Student: What are the two sequences?

Tutor: The target is a DUF3850 domain-containing protein from Bacillus, possibly just one domain of it: MPIRHKLKILPEYFDCVCNDEKTFEIRKNDRGFKVGDLLELYEYIPEKDEYTGRVVIREVTYMTDYAQKDNYVVMAINRLSLIENGAKEAERLSKEIQKHVNSMRRKKREAAE

The starting binder is a nanobody: EVQLVESGGGLVQAGGSLGLSCSASGLTFRLYLMGWYRQAPGKQREFVARISSKGQARYADTVKGRFTISRDNAKNTVYLQMNSLKPEDTAVYYCSSQLSMDYFYWGQGTLVTVSS

Student: Where do they meet?

Tutor: The target site includes helical residues Pro11, Glu12, Tyr13, Pro46 and Glu47, strand residues Lys8, Phe24, Ile26, Arg27, Tyr44, Ile45 and Tyr72, and loop residues Leu10, Glu21 and Lys69. The nanobody meets it mainly through its three CDR loops. Numbering runs sequentially along each chain, without an antibody scheme. All structures and binding effects here are computed, not measured.

Student: The first candidate carries p.Leu99Ile in the binder's CDR3, where leucine only grazes target Tyr13. What happens?

Tutor: The predicted effect is neutral, so the start remains the working design, our basis for comparison. Ile99 rests against target Ile26, and binder Ser100 gains a hydrogen bond to that residue's backbone, but neither brings a clear advantage.

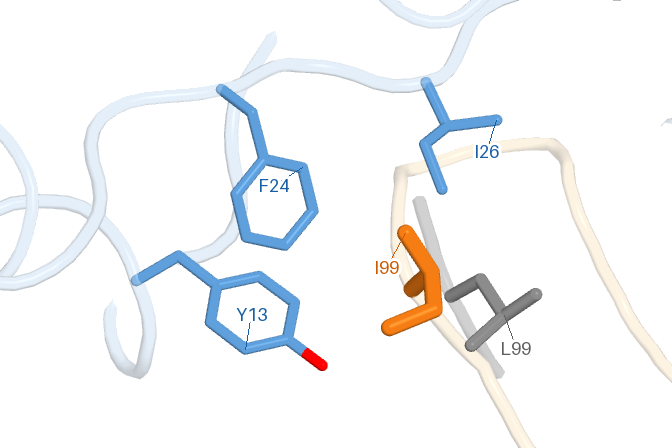
The p.Leu99Ile swap near target Tyr13, Phe24 and Ile26, with the old side chain gray, the new one orange and target residues blue. Dashes in these pictures mark polar contacts in a single prediction; the description keeps to bonds found in a majority of the models.

Student: What about p.Gln56Met, at a CDR2 position with no steady target contact?

Tutor: Predicted binding is about the same. Methionine finds no lasting partner either, which probably explains the indifference.

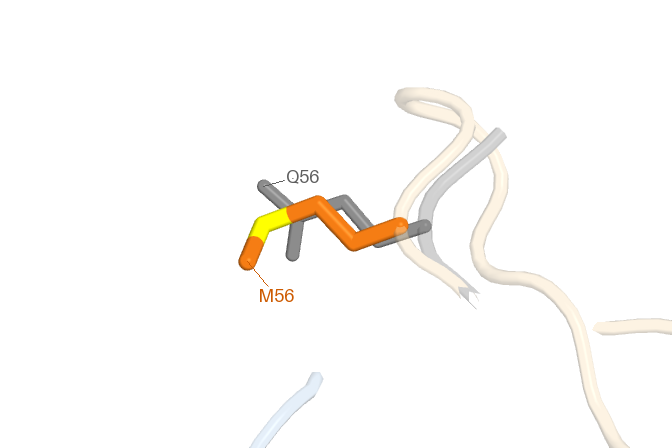
The p.Gln56Met swap, with no target residue close enough to draw.

Student: In CDR1, Leu33 lies against target Glu12 and Tyr13. How does p.Leu33Arg fare?

Tutor: It is a far poorer predicted binder, with no reliable bound arrangement. Despite the nearby glutamate, a long, charged side chain may be hard to accommodate where leucine fits.

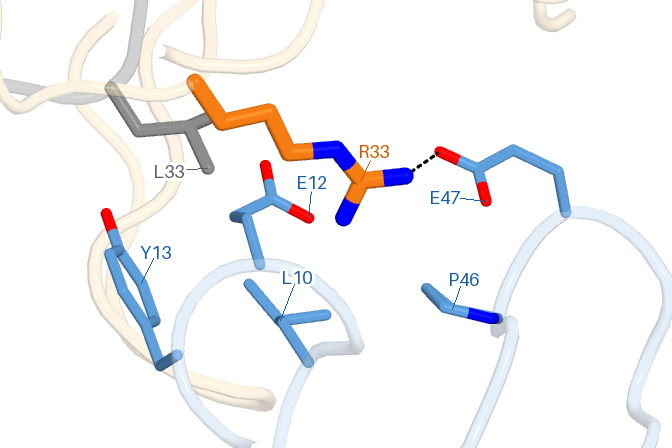
The p.Leu33Arg swap near target Leu10, Glu12, Tyr13 and Glu47.

Student: Suppose we combine p.Arg58Leu and p.Leu99Phe. In CDR2, Arg58 touches target Pro11 and forms a salt bridge with Glu12, while Leu99 skims Tyr13.

Tutor: The pair is predicted to bind more weakly. Leu58 only brushes target Ile45 and Glu47. Phe99 meets target Phe24 and Ile26 and makes a backbone hydrogen bond with Tyr13. The lost salt bridge is a plausible cause, though this candidate cannot separate the swaps.

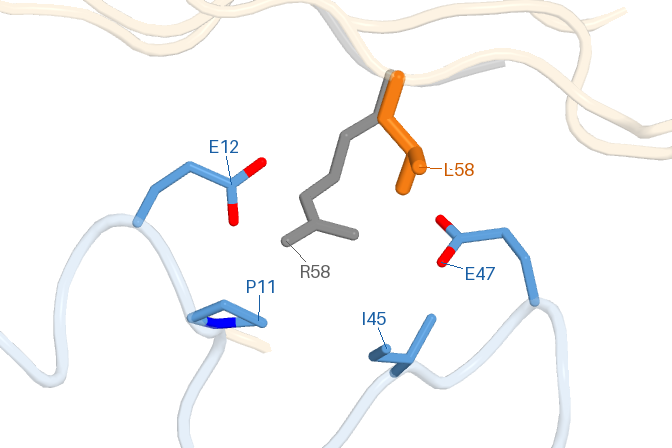
The p.Arg58Leu swap near target Pro11, Glu12, Ile45 and Glu47.

Student: And p.Leu33Ile, for the leucine beside target Glu12 and Tyr13?

Tutor: There is little predicted change. Isoleucine keeps both contacts and adds a backbone hydrogen bond with Tyr13, while binder Ser100 bonds to the backbone of target Ile26. Either compact hydrophobic residue seems to suit position 33.

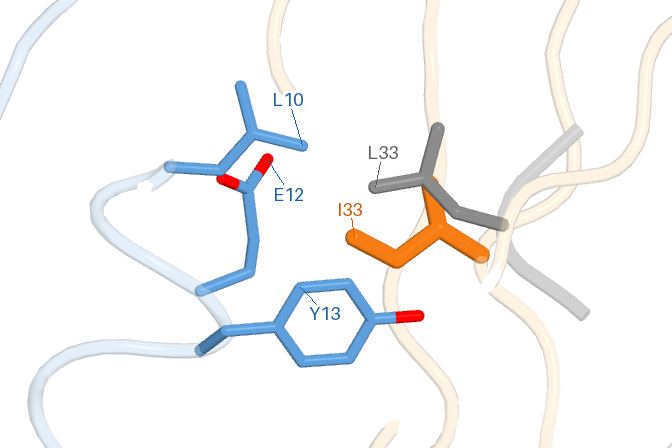
The p.Leu33Ile swap near target Leu10, Glu12 and Tyr13.

Student: What if p.Leu33Ile, at that same spot, comes with p.Ser53Asn, where the CDR2 serine has no stable partner?

Tutor: This candidate is predicted to bind about as well as the working design. Ile33 still touches target Glu12 and Tyr13, and Asn53 makes no steady contact. Binder Ser100 gains its bond to target Ile26 while binder Asp102 loses a backbone hydrogen bond with target Tyr72, perhaps an even trade.

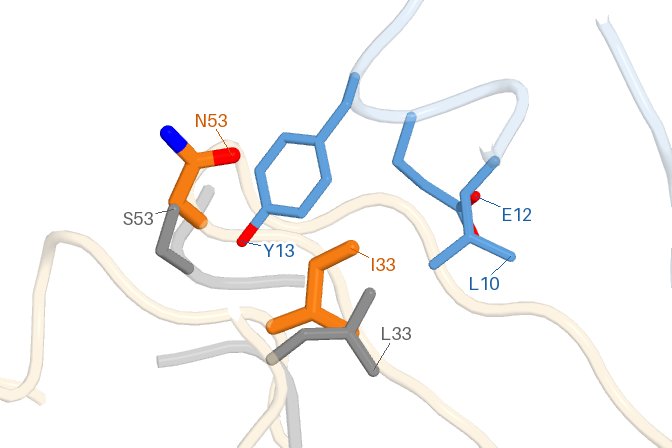
The p.Leu33Ile and p.Ser53Asn swaps, with target Leu10, Glu12 and Tyr13.

Student: Met101 in CDR3 nestles among target Lys8, Ile9, Leu10, Tyr44 and Pro46. What does p.Met101Ala do?

Tutor: Its predicted effect is negative. Alanine scarcely reaches Lys8 and Leu10, and the bond between binder Asp102 and target Tyr72 disappears. A lone methyl group likely leaves this largely hydrophobic patch underfilled.

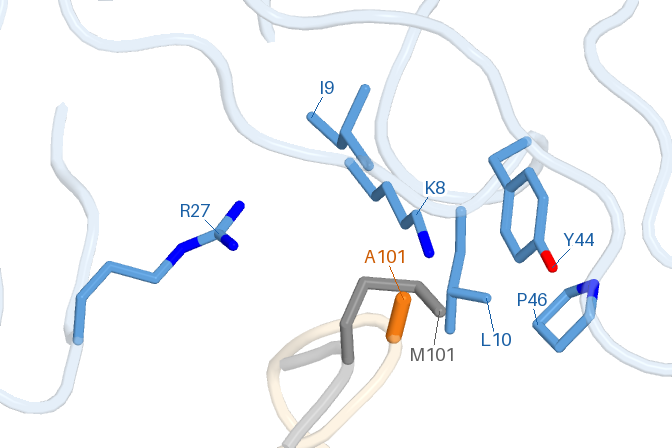
The p.Met101Ala swap near target Lys8, Ile9, Leu10, Tyr44 and Pro46.

Student: Next is p.Arg50Tyr in CDR2. The arginine lies along target Glu12 and forms salt bridges with both Glu12 and Glu47.

Tutor: That candidate is predicted to bind far more weakly, and no convincing complex emerges. Tyrosine cannot balance the glutamates' negative charge, and its rigid ring may also fit badly.

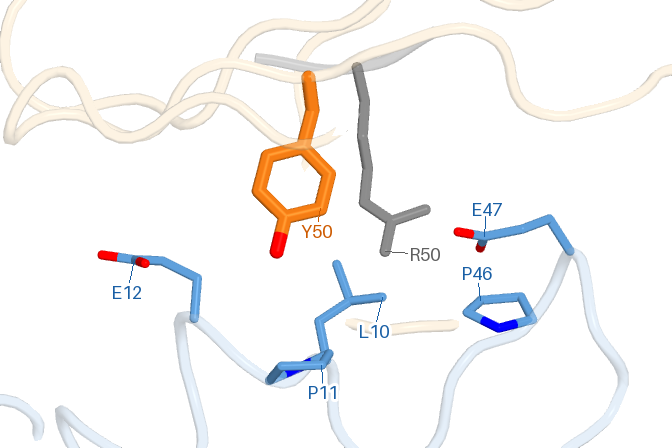
The p.Arg50Tyr swap near target Pro11, Glu12, Pro46 and Glu47.

Student: How about p.Tyr103Arg, where the CDR3 tyrosine contacts target Ile26, Lys69 and Tyr72?

Tutor: Predicted binding hardly moves. Arginine keeps Lys69 and Tyr72 but not Ile26. Binder Ser100 gains its bond to Ile26, and binder Gln98 loses contact with target Leu10. Arginine's long hydrocarbon stem may partly stand in for the ring.

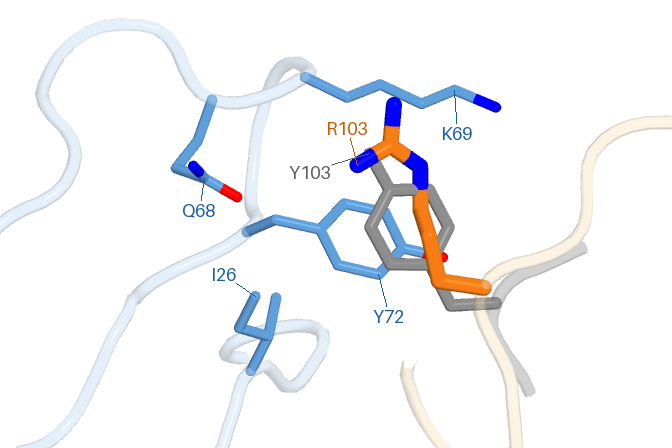
The p.Tyr103Arg swap near target Ile26, Lys69 and Tyr72.

Student: Now take p.Leu99Ile with p.Met101Ile. Leu99 grazes target Tyr13, and Met101 occupies the patch around Leu10 and Tyr44.

Tutor: Together they make a better predicted binder, and both enter the working design. Ile99 meets target Ile26, and Ile101 sits against Lys8, Leu10, Tyr44 and Pro46, although binder Asp102 loses its bond with target Tyr72. Since p.Leu99Ile alone is neutral, the gain seems to need Ile101, by itself or in combination. Branched, less flexible side chains may steady the loop.

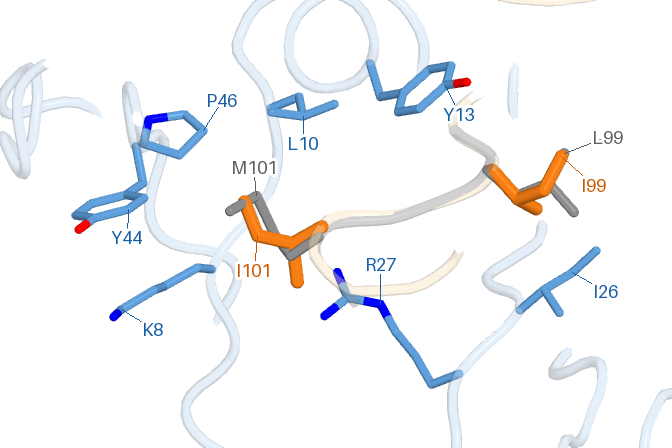
The p.Leu99Ile and p.Met101Ile swaps near target Lys8, Leu10, Ile26, Tyr44 and Pro46.

Student: On that design, what does p.Arg58Ile do to the position that engages target Pro11 and Glu12?

Tutor: The predicted effect is negative. Isoleucine makes only glancing contact with target Glu12 and Glu47. This swap comes alone, so it points more directly to the value of arginine's charge and reach.

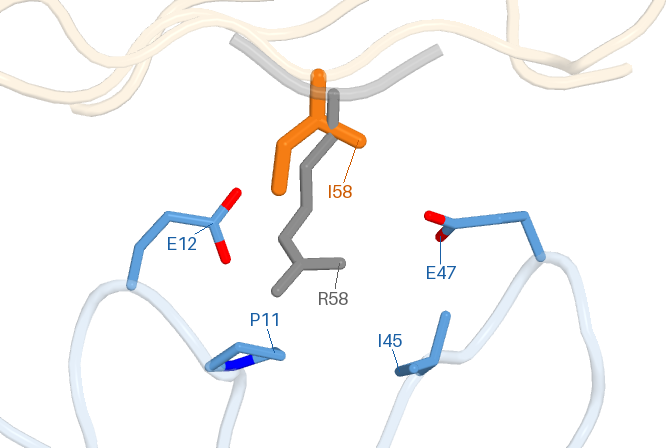
The p.Arg58Ile swap near target Pro11, Glu12, Ile45 and Glu47.

Student: And p.Arg58Met, replacing the same partner of target Pro11 and Glu12?

Tutor: It is predicted to bind more weakly. Methionine merely brushes target Glu47. A long, flexible side chain apparently isn't enough without the positive charge.

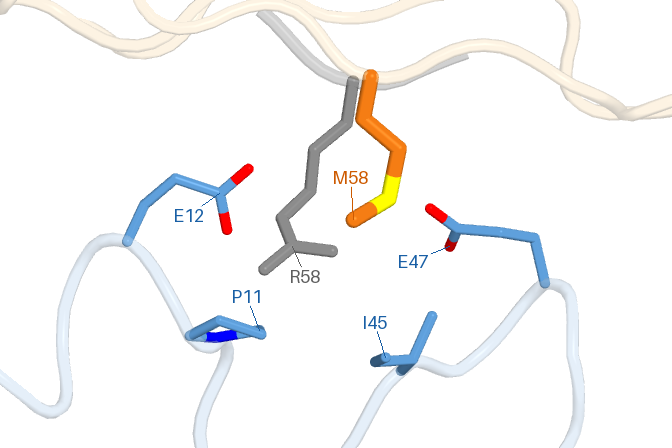
The p.Arg58Met swap near target Pro11, Glu12, Ile45 and Glu47.

Student: Consider p.Ile101Trp with p.Tyr103Ile. Ile101 touches target Lys8, Leu10, Tyr44 and Pro46, and Tyr103 touches Ile26, Lys69 and Tyr72.

Tutor: The result is a poorer predicted binder. Trp101 extends its contacts to target Ile9 and Arg27, but binder Ile103 and Ile99 both lose target Ile26, and binder Gln98 loses target Leu10. The bulky ring may displace the loop, though either swap could be responsible.

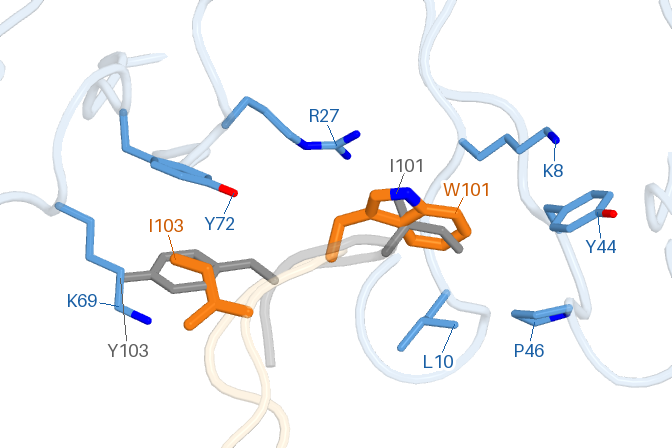
The p.Ile101Trp and p.Tyr103Ile swaps near target Leu10, Arg27, Tyr44, Lys69 and Tyr72.

Student: Tyr32 in CDR1 has no steady contact with the target. What comes of p.Tyr32Trp?

Tutor: This candidate is predicted to bind more tightly, so Trp32 joins the working design. Tryptophan has no steady target contact here either, leaving the gain unexplained by the contacts.

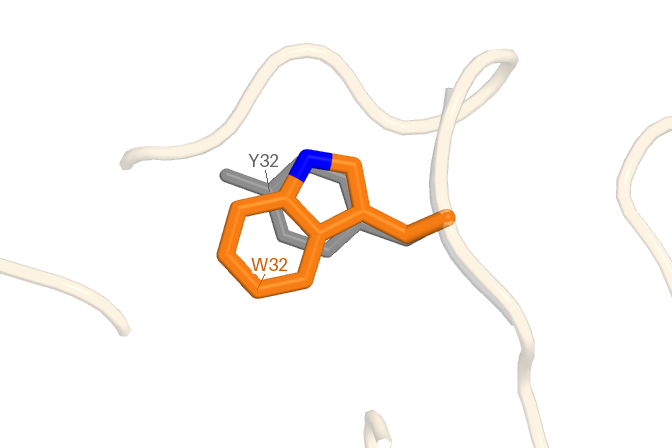
The p.Tyr32Trp swap, with no target residue close enough to draw.

Student: What about p.Ser100Lys in CDR3, where serine lightly touches target Tyr13, Ile26 and Arg27?

Tutor: The predicted effect is strongly negative. Lysine brings its positive charge close to target Arg27. Binder Ile99 and Tyr103 lose target Ile26, and the backbone hydrogen bond with target Tyr13 shifts from binder Gln98 to Ile99. Repulsion and extra bulk probably disturb the loop.

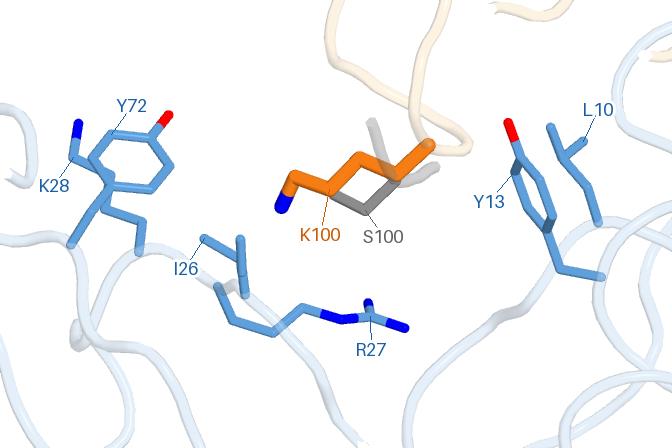
The p.Ser100Lys swap near target Tyr13, Ile26, Arg27 and Lys28.

Student: And p.Ser53Gly, at the CDR2 serine that lacks a lasting partner?

Tutor: It gives a better predicted binder, and the working design takes on Gly53. Glycine itself makes no steady contact, but binder Trp32 now lies against target Tyr13 and Phe24, and binder Leu33 reaches target Leu10. Removing the side chain, or freeing the backbone, may let neighboring CDR1 settle closer.

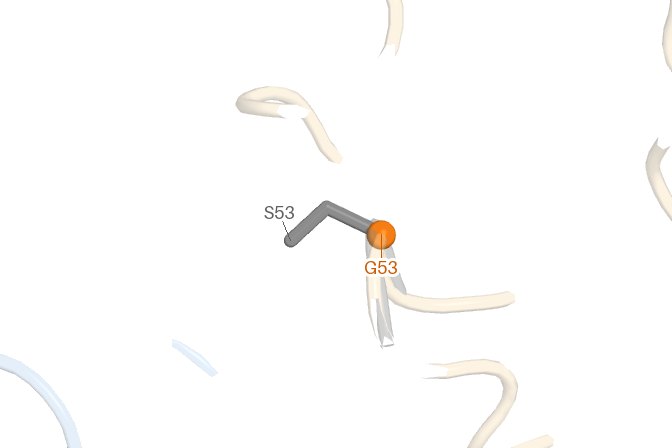
The p.Ser53Gly swap, with no target residue close enough to draw.

Student: How do p.Arg58Tyr and p.Tyr103Phe fare together? Arg58 engages target Pro11 and Glu12, and Tyr103 contacts Ile26, Lys69 and Tyr72.

Tutor: Their predicted effect is negative. Phe103 keeps the tyrosine's contacts, whereas Tyr58 trades its old partners for target Ile45. Binder Ser100 also loses target Arg27, and binder Ile101 loses target Tyr44. The earlier single swaps at 58 make the missing salt bridge the likelier cause.

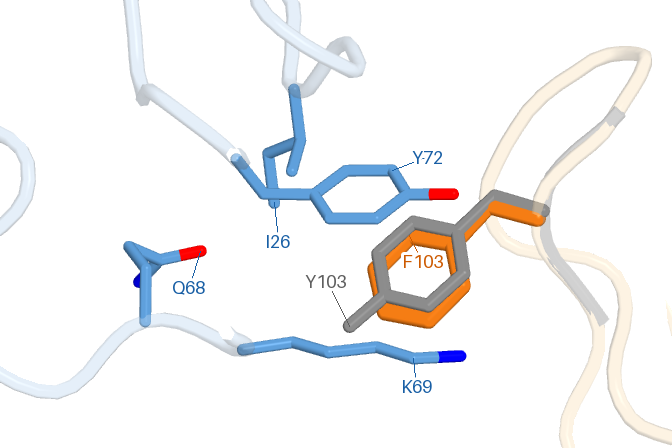
The p.Tyr103Phe swap near target Ile26, Lys69 and Tyr72.

Student: What of p.Ile101Val, for the isoleucine against target Lys8, Leu10, Tyr44 and Pro46?

Tutor: Predicted binding is essentially unchanged, and the working design keeps Ile101. Valine gives up Pro46 but picks up target Ile9, while binder Ser100 loses its hydrogen bond to target Ile26. Valine apparently still covers enough of the patch.

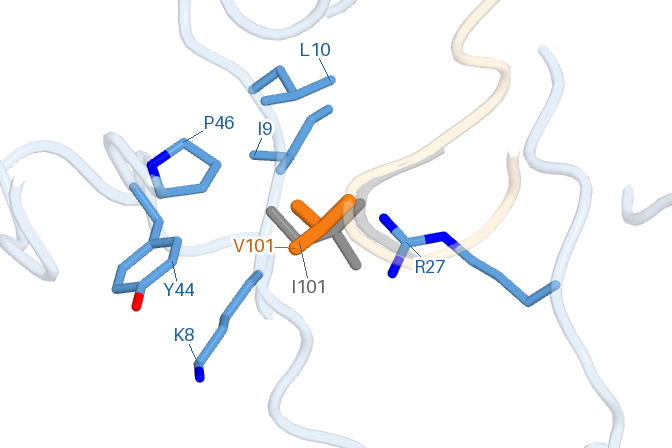
The p.Ile101Val swap near target Lys8, Ile9, Leu10, Tyr44 and Pro46.

Student: Which design comes out best overall?

Tutor: The one carrying p.Tyr32Trp, p.Ser53Gly, p.Leu99Ile and p.Met101Ile. It is a far better predicted binder than the start, with a confidently modelled interface.

Its sequence is: EVQLVESGGGLVQAGGSLGLSCSASGLTFRLWLMGWYRQAPGKQREFVARISGKGQARYADTVKGRFTISRDNAKNTVYLQMNSLKPEDTAVYYCSSQISIDYFYWGQGTLVTVSS

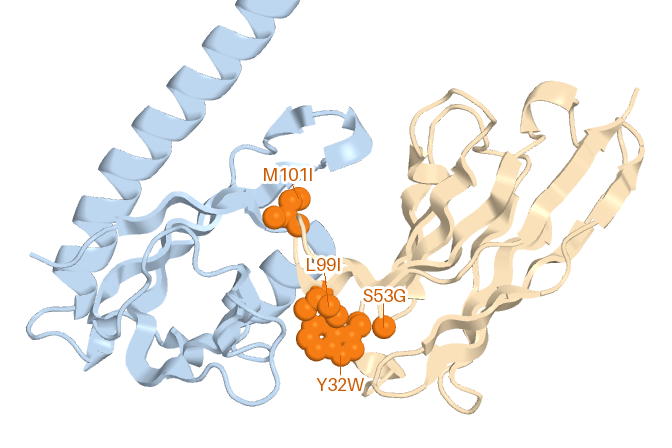
The whole final complex, with the target pale blue, the binder pale orange and side chains that differ from the start as orange spheres.

Student: So what does this target want from a binder?

Tutor: The predictions favor positive charge facing its glutamates: binder Arg50 against target Glu12 and Glu47, and Arg58 against Glu12. Binder Lys54 also pairs with target Glu21, though no candidate varies it.

They also favor well-fitted hydrophobic side chains on the binder: leucine or isoleucine at 33 beside target Tyr13, and isoleucine or valine at 101 against target Leu10 and Tyr44, with Ile99 meeting target Ile26. Binder Trp32, accompanied by Gly53, covers target Tyr13 and Phe24. At 100, a small serine can hydrogen-bond to the backbone of target Ile26. Position 103, beside target Lys69 and Tyr72, tolerates arginine as well as tyrosine.

The predictions argue against removing the charge at binder position 50 or 58, putting arginine at 33, shrinking 101 to alanine, or placing lysine at 100 beside target Arg27.